Side-chain replacements in a nanobody designed against 7,8-dihydroneopterin aldolase

Target, 7,8-dihydroneopterin aldolase from Bacteroidales: MKTIEIALSDLHFHARHGVFKQENIVGNEFIVALNVRIPFTDGIDDDDLDATISYADLYDIIADEMKRPRKLLETVANDICLRICGKWPQILSGEITICKSTPPIPGITGSASVRLFF

Starting nanobody (VHH), 123 residues: QVQLVESGGGLVQAGGSLRLSCAASESISSLLVIGWFRQAPGPEREFVATIFLADGSTYYRNSVKGRFTISRDNAKNTVYLQMNNMKPEDTAVYYCAARRISFSENREEVGYWGQGTQVTVSS

The site comprises a target helix bearing Glu74 to Gly86, the loop at Pro89 to Ile91, the strand residues Pro39, Leu92 and Ser93, the C-terminal strand from Val114 to Phe118, and the N-terminus. The nanobody's CDR3 lies along the C-terminal strand and the helix, CDR2 meets the helix end and the loop, and CDR1 and the framework add further packing. Numbering is sequential along each chain and follows no antibody scheme. All structures and binding effects are computed rather than measured, and may be mistaken.

The starting nanobody is the first baseline, and the verdict on Phe103Met is greatly reduced predicted binding. In the baseline, this CDR3 phenylalanine rests against target Glu74, Arg115 and Leu116; with methionine, no reliable bound arrangement emerges. Methionine is also hydrophobic, so the loss suggests that the site needs the broad, rigid face of a ring.

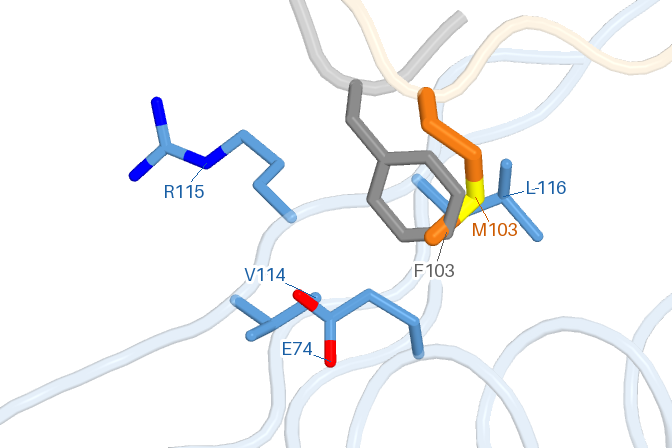
Phe103Met beside target Glu74, Val114, Arg115 and Leu116, with the old side chain gray, the new one orange and target residues blue. The close-ups each come from a single predicted structure, whose polar contacts are dashed; some don't hold up in repeat predictions, and the text doesn't count them.

The model suggests that Arg100Lys + Phe103Val leaves affinity far lower than before. Arg100 in CDR3 only grazes target Phe117 and Phe118, and lysine keeps its charge, whereas valine removes much of the packing surface at position 103. The complex can no longer be placed with confidence. The missing ring is the likelier cause, although the two replacements are not separated.

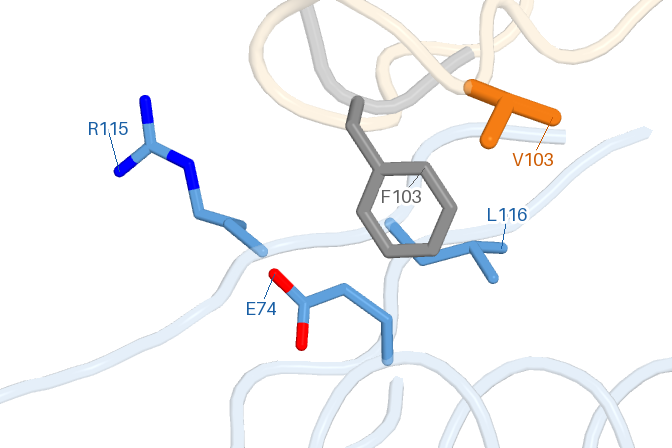
Phe103Val, laid onto the earlier design's pose, with target Glu74, Arg115 and Leu116.

The Thr50Ser design's predicted affinity falls sharply. Thr50 in CDR2 hydrogen-bonds to the backbone of target Pro89. Serine retains the hydroxyl, yet the design has no dependable binding mode. Threonine's methyl group may orient that hydroxyl or support the surrounding nanobody structure.

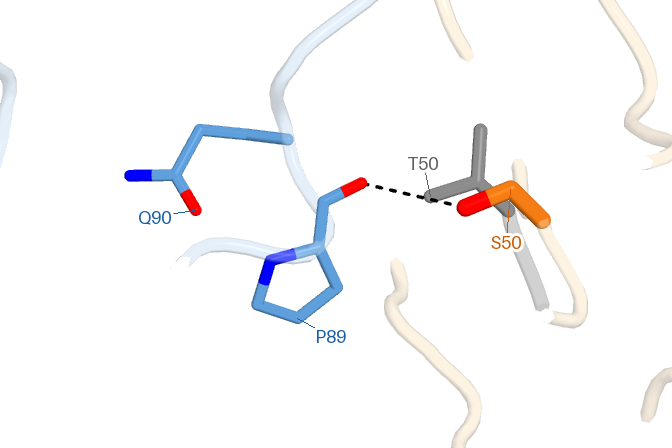
Thr50Ser with target Pro89 and Gln90.

For Phe52Leu, the computed effect is strongly unfavorable for binding. The CDR2 ring covers target Leu82, Cys85 and Gly86 at the end of the helix, and with leucine the docking becomes uncertain. Glycine leaves a shallow patch on a helix surface, which a flat ring probably covers better than a smaller, branched side chain.

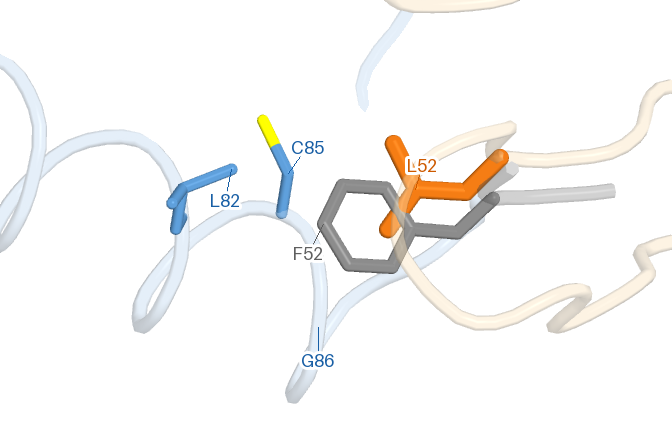
Phe52Leu with target Leu82, Cys85 and Gly86.

In modelled binding, Val33Lys + Asn106Asp far outperforms the baseline and takes its place. Val33 in CDR1 has no lasting target contact, but lysine reaches the backbone of target Pro89 and Ile91, where its amino group can donate hydrogen bonds to the loop's carbonyls. Position 106 in CDR3 makes no steady contact in either form. Elsewhere, framework Glu44 gains a hydrogen bond to the backbone of target Met1, framework Phe47 meets target Leu92, and binder Arg107 no longer sits near the like-charged target Arg37. The contacts point to the lysine, though the aspartate may contribute.

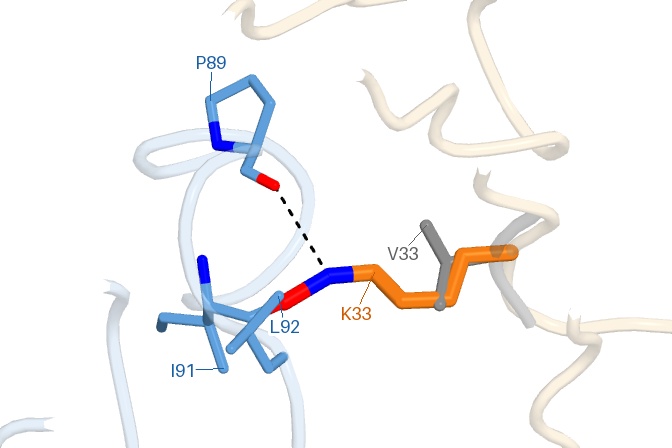
Val33Lys with target Pro89, Ile91 and Leu92.

Next, Ile101Met + Glu105Ser is examined. Predicted binding is enhanced, and both CDR3 replacements join the baseline. Methionine keeps isoleucine's packing against target Cys81 and Leu116 and extends to Asn78, while position 105 only brushes target Phe117 before and after. Binder Arg99 gains packing with target Phe118, as does binder Phe103 with target Ala77. A longer, flexible side chain may fit better between helix and strand, but the gain belongs to the pair.

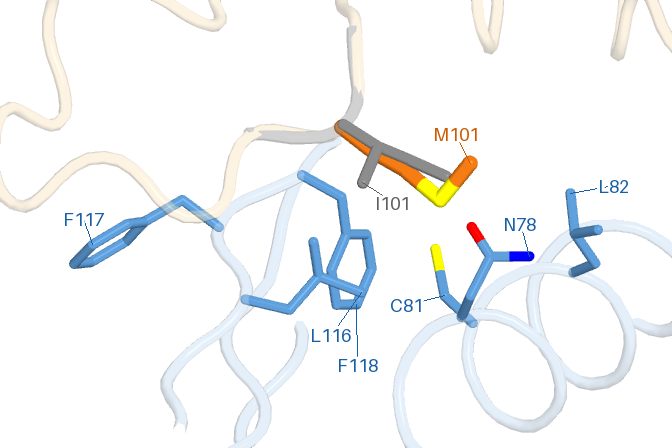
Ile101Met with target Asn78, Cys81, Leu82 and Leu116 to Phe118.

The verdict on Ser104Leu + Ser105Met is much weaker predicted binding. Both CDR3 serines lie at the edge of target Phe117. Leucine makes no closer contact, and methionine has no steady one. Framework Arg45 gains a backbone hydrogen bond with target Met1, but binder Ser57 leaves target Pro89. The larger hydrophobic groups apparently find nowhere to bury themselves and may disturb the loop.

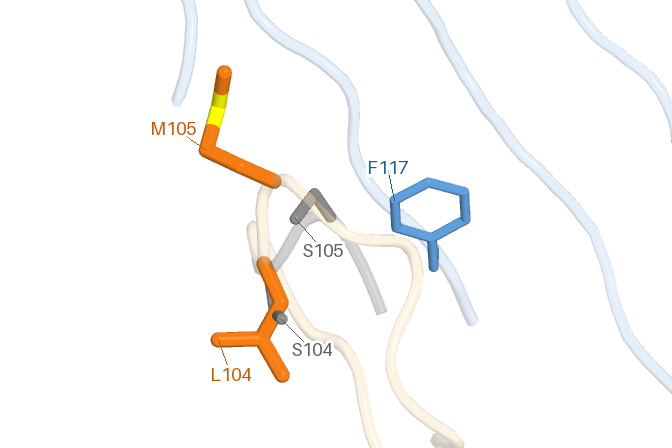
Ser104Leu + Ser105Met with target Phe117.

The model suggests that Leu32Phe leaves affinity far below the baseline. Leu32 in CDR1 sits against target Cys81 and Phe118; phenylalanine keeps these and adds Cys85. However, binder Phe52 trades target Leu82 and Gly86 for Pro89, and binder Ser57 loses its contact with that proline. The extra bulk seems to push CDR2 out of position, so a locally added contact can be costly overall.

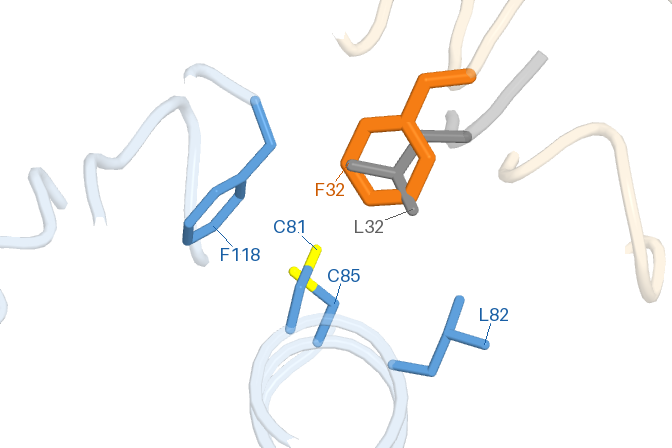
Leu32Phe with target Cys81, Leu82, Cys85 and Phe118.

The Lys33Gln design's expected affinity decreases. Lysine's hydrogen bond to the backbone of target Ile91 disappears, and the shorter, neutral glutamine only skims target Cys85 and Pro89. The nanobody shifts: its Leu32 leaves target Cys81 and Phe118, its Phe37 moves from target Met1 to Gln90, and its Glu44 meets target Thr41 and Asp42. This single replacement suggests that lysine's reach and charge help fix the binding orientation.

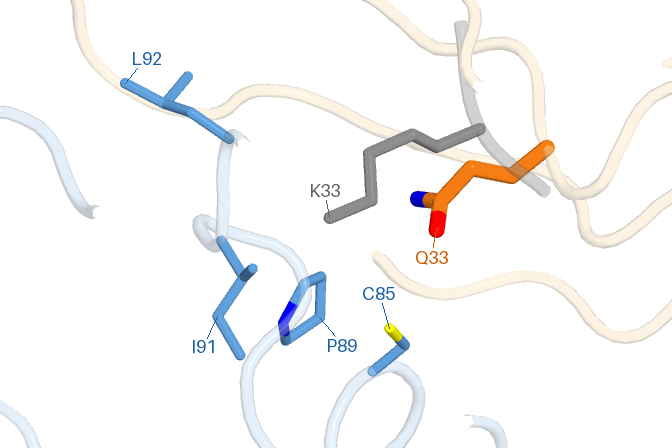
Lys33Gln with target Cys85, Pro89, Ile91 and Leu92.

For Phe52Gln, the computed effect on binding is strongly unfavorable. Glutamine touches target Cys85 and hydrogen-bonds to its backbone, but gives up the ring's coverage of Leu82 and Gly86. Binder Leu32 also loses target Cys81, and binder Ser57 loses target Pro89. Together with the leucine result, this implies that the patch favors an aromatic face, for which a new hydrogen bond does not compensate.

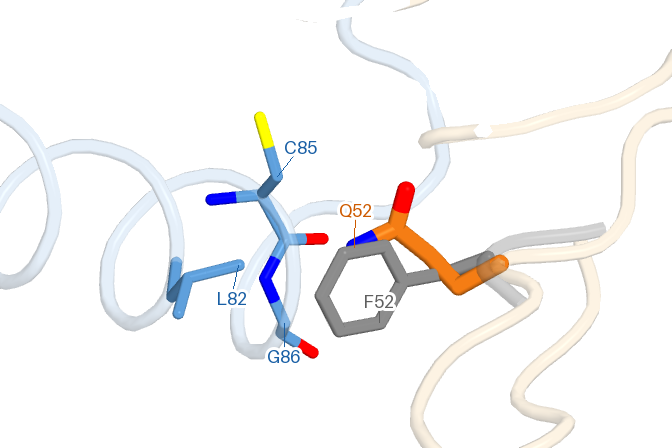
Phe52Gln with target Leu82, Cys85 and Gly86.

In modelled binding, Arg100Asn + Phe103Gln falls far short of the baseline. Binder Arg100 has only marginal contact, whereas binder Phe103 now lies against target Glu74, Ala77, Arg115 and Leu116. With both replaced by polar amides, no convincing complex is found. The result again fits a need for the ring, although a cost from the asparagine cannot be excluded.

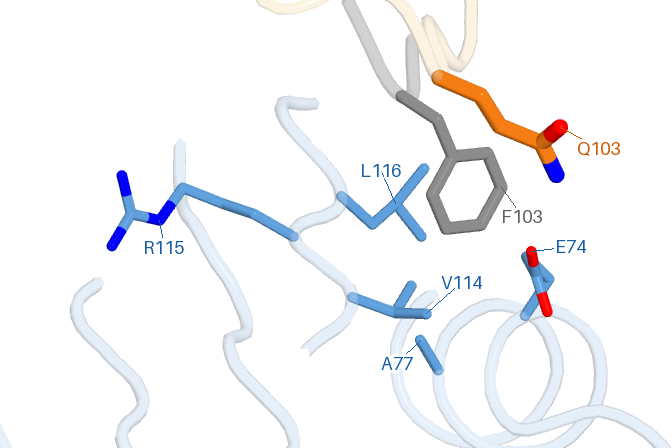
Phe103Gln with target Glu74, Ala77, Val114, Arg115 and Leu116.

When Met101Ser + Ser102Gln is examined, predicted binding is diminished. Serine at 101 touches target Leu116 and Phe118 but no longer reaches Asn78 and Cys81 on the helix, and binder Arg99 loses its packing against target Phe118. Position 102 keeps its hydrogen bond with target Phe117, which runs between backbones and needs no particular side chain. Lost helix contact is therefore the more plausible cause.

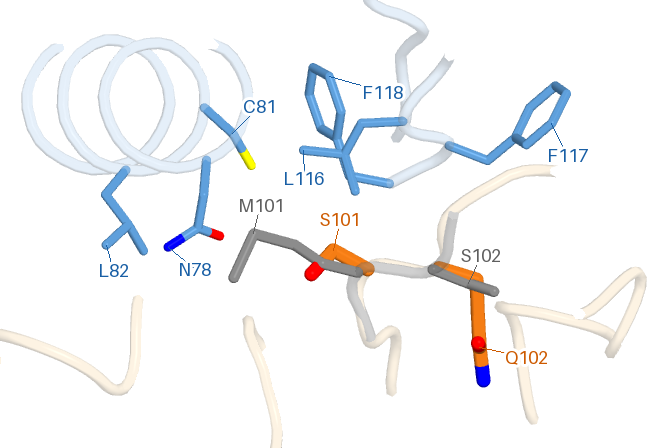
Met101Ser + Ser102Gln with target Asn78, Cys81, Leu82 and Leu116 to Phe118.

The verdict on Arg107Glu is improved predicted binding, and the design becomes the baseline. The CDR3 arginine forms a salt bridge with target Glu95 and leans on target Phe117, whereas glutamate makes no lasting contact. Binder Arg99 also loses its hydrogen bond to the backbone of target Leu92. In exchange, binder Phe103, Ser105 and Val110 gain packing with target Asn78, Phe117 and Phe118, respectively. The contacts at 107 do not explain the gain; CDR3 may settle more closely without the arginine.

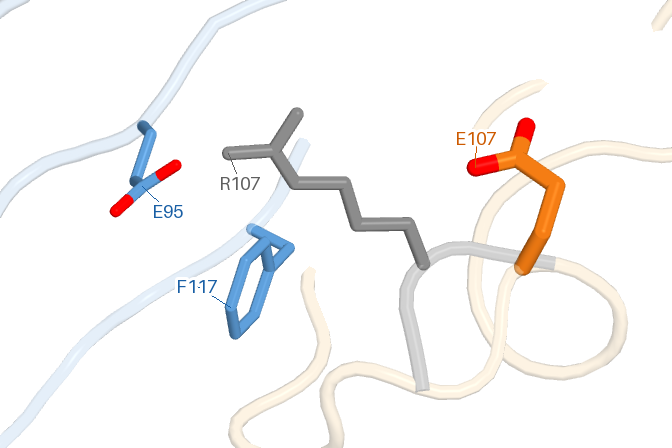
Arg107Glu with target Glu95 and Phe117.

The model suggests that Thr58Ser leaves affinity about where it was, and the baseline stands. Either side chain at this CDR2 position makes only glancing contact with target Pro89. The methyl group that matters at binder position 50 thus appears dispensable at the rim of the interface.

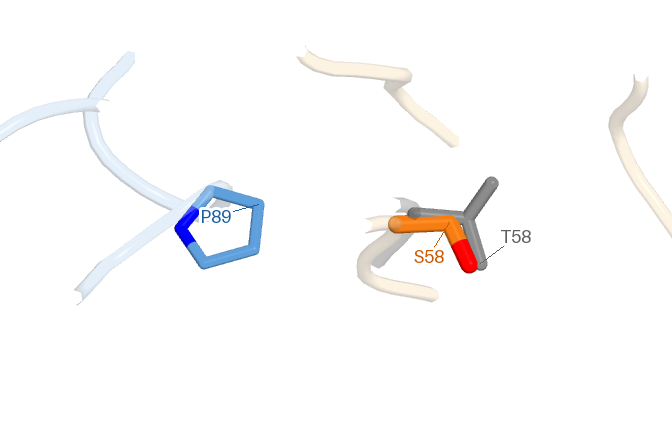
Thr58Ser with target Pro89.

The Asp55Gly + Met101Ile design's predicted affinity is roughly maintained, and neither replacement is carried forward. Glycine removes a faint CDR2 contact with target Gly86. Isoleucine keeps methionine's contacts with target Cys81, Leu82 and Leu116 but not Asn78. Binder Phe103 loses target Ala77 and Asn78, while binder Leu32, Phe37 and Thr50 gain packing with target Cys85, Leu92 and Pro89, respectively. These changes may offset one another, and they caution against crediting methionine alone for the earlier gain.

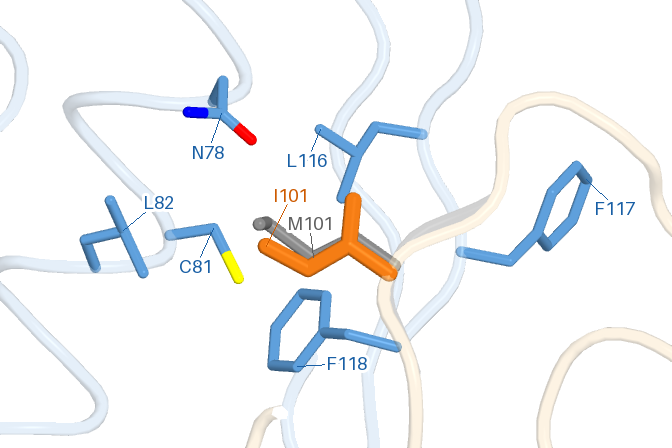
Met101Ile with target Asn78, Cys81, Leu82 and Leu116 to Phe118.

The best design overall carries Val33Lys + Ile101Met + Glu105Ser + Asn106Asp + Arg107Glu. It is predicted to bind far better than the starting nanobody, and its interface is modelled with confidence.

Final sequence: QVQLVESGGGLVQAGGSLRLSCAASESISSLLKIGWFRQAPGPEREFVATIFLADGSTYYRNSVKGRFTISRDNAKNTVYLQMNNMKPEDTAVYYCAARRMSFSSDEEEVGYWGQGTQVTVSS

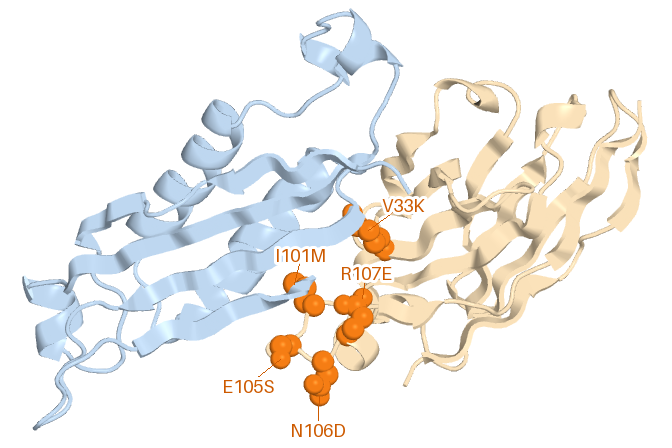
The whole final complex, with the target pale blue, the binder pale orange and side chains that differ from the start as orange spheres.

Against this target, the predictions favor hydrophobic packing across the helix and C-terminal strand, held in register by hydrogen bonds to the target backbone. On the binder, that means phenylalanine at 52 for the helix end, phenylalanine at 103 between helix and strand, methionine or isoleucine at 101, and leucine in preference to a bulkier ring at 32. Binder Lys33 supplies a long, charged donor for the backbone of target Ile91, and threonine is preferred to serine at 50. Binder Arg99 and Ser102 bond to the backbone of the terminal strand, while the framework covers target Met1, Pro39 and Leu92.

The predictions also favor glutamate over arginine at binder position 107, despite the lost salt bridge, and tolerate serine at 58. They argue against removing either key ring, exchanging Lys33 for glutamine, or placing large hydrophobic side chains at 104 and 105 together, and probably against shrinking 101 to serine. A new contact is not expected to help if it comes at the cost of packing on the helix.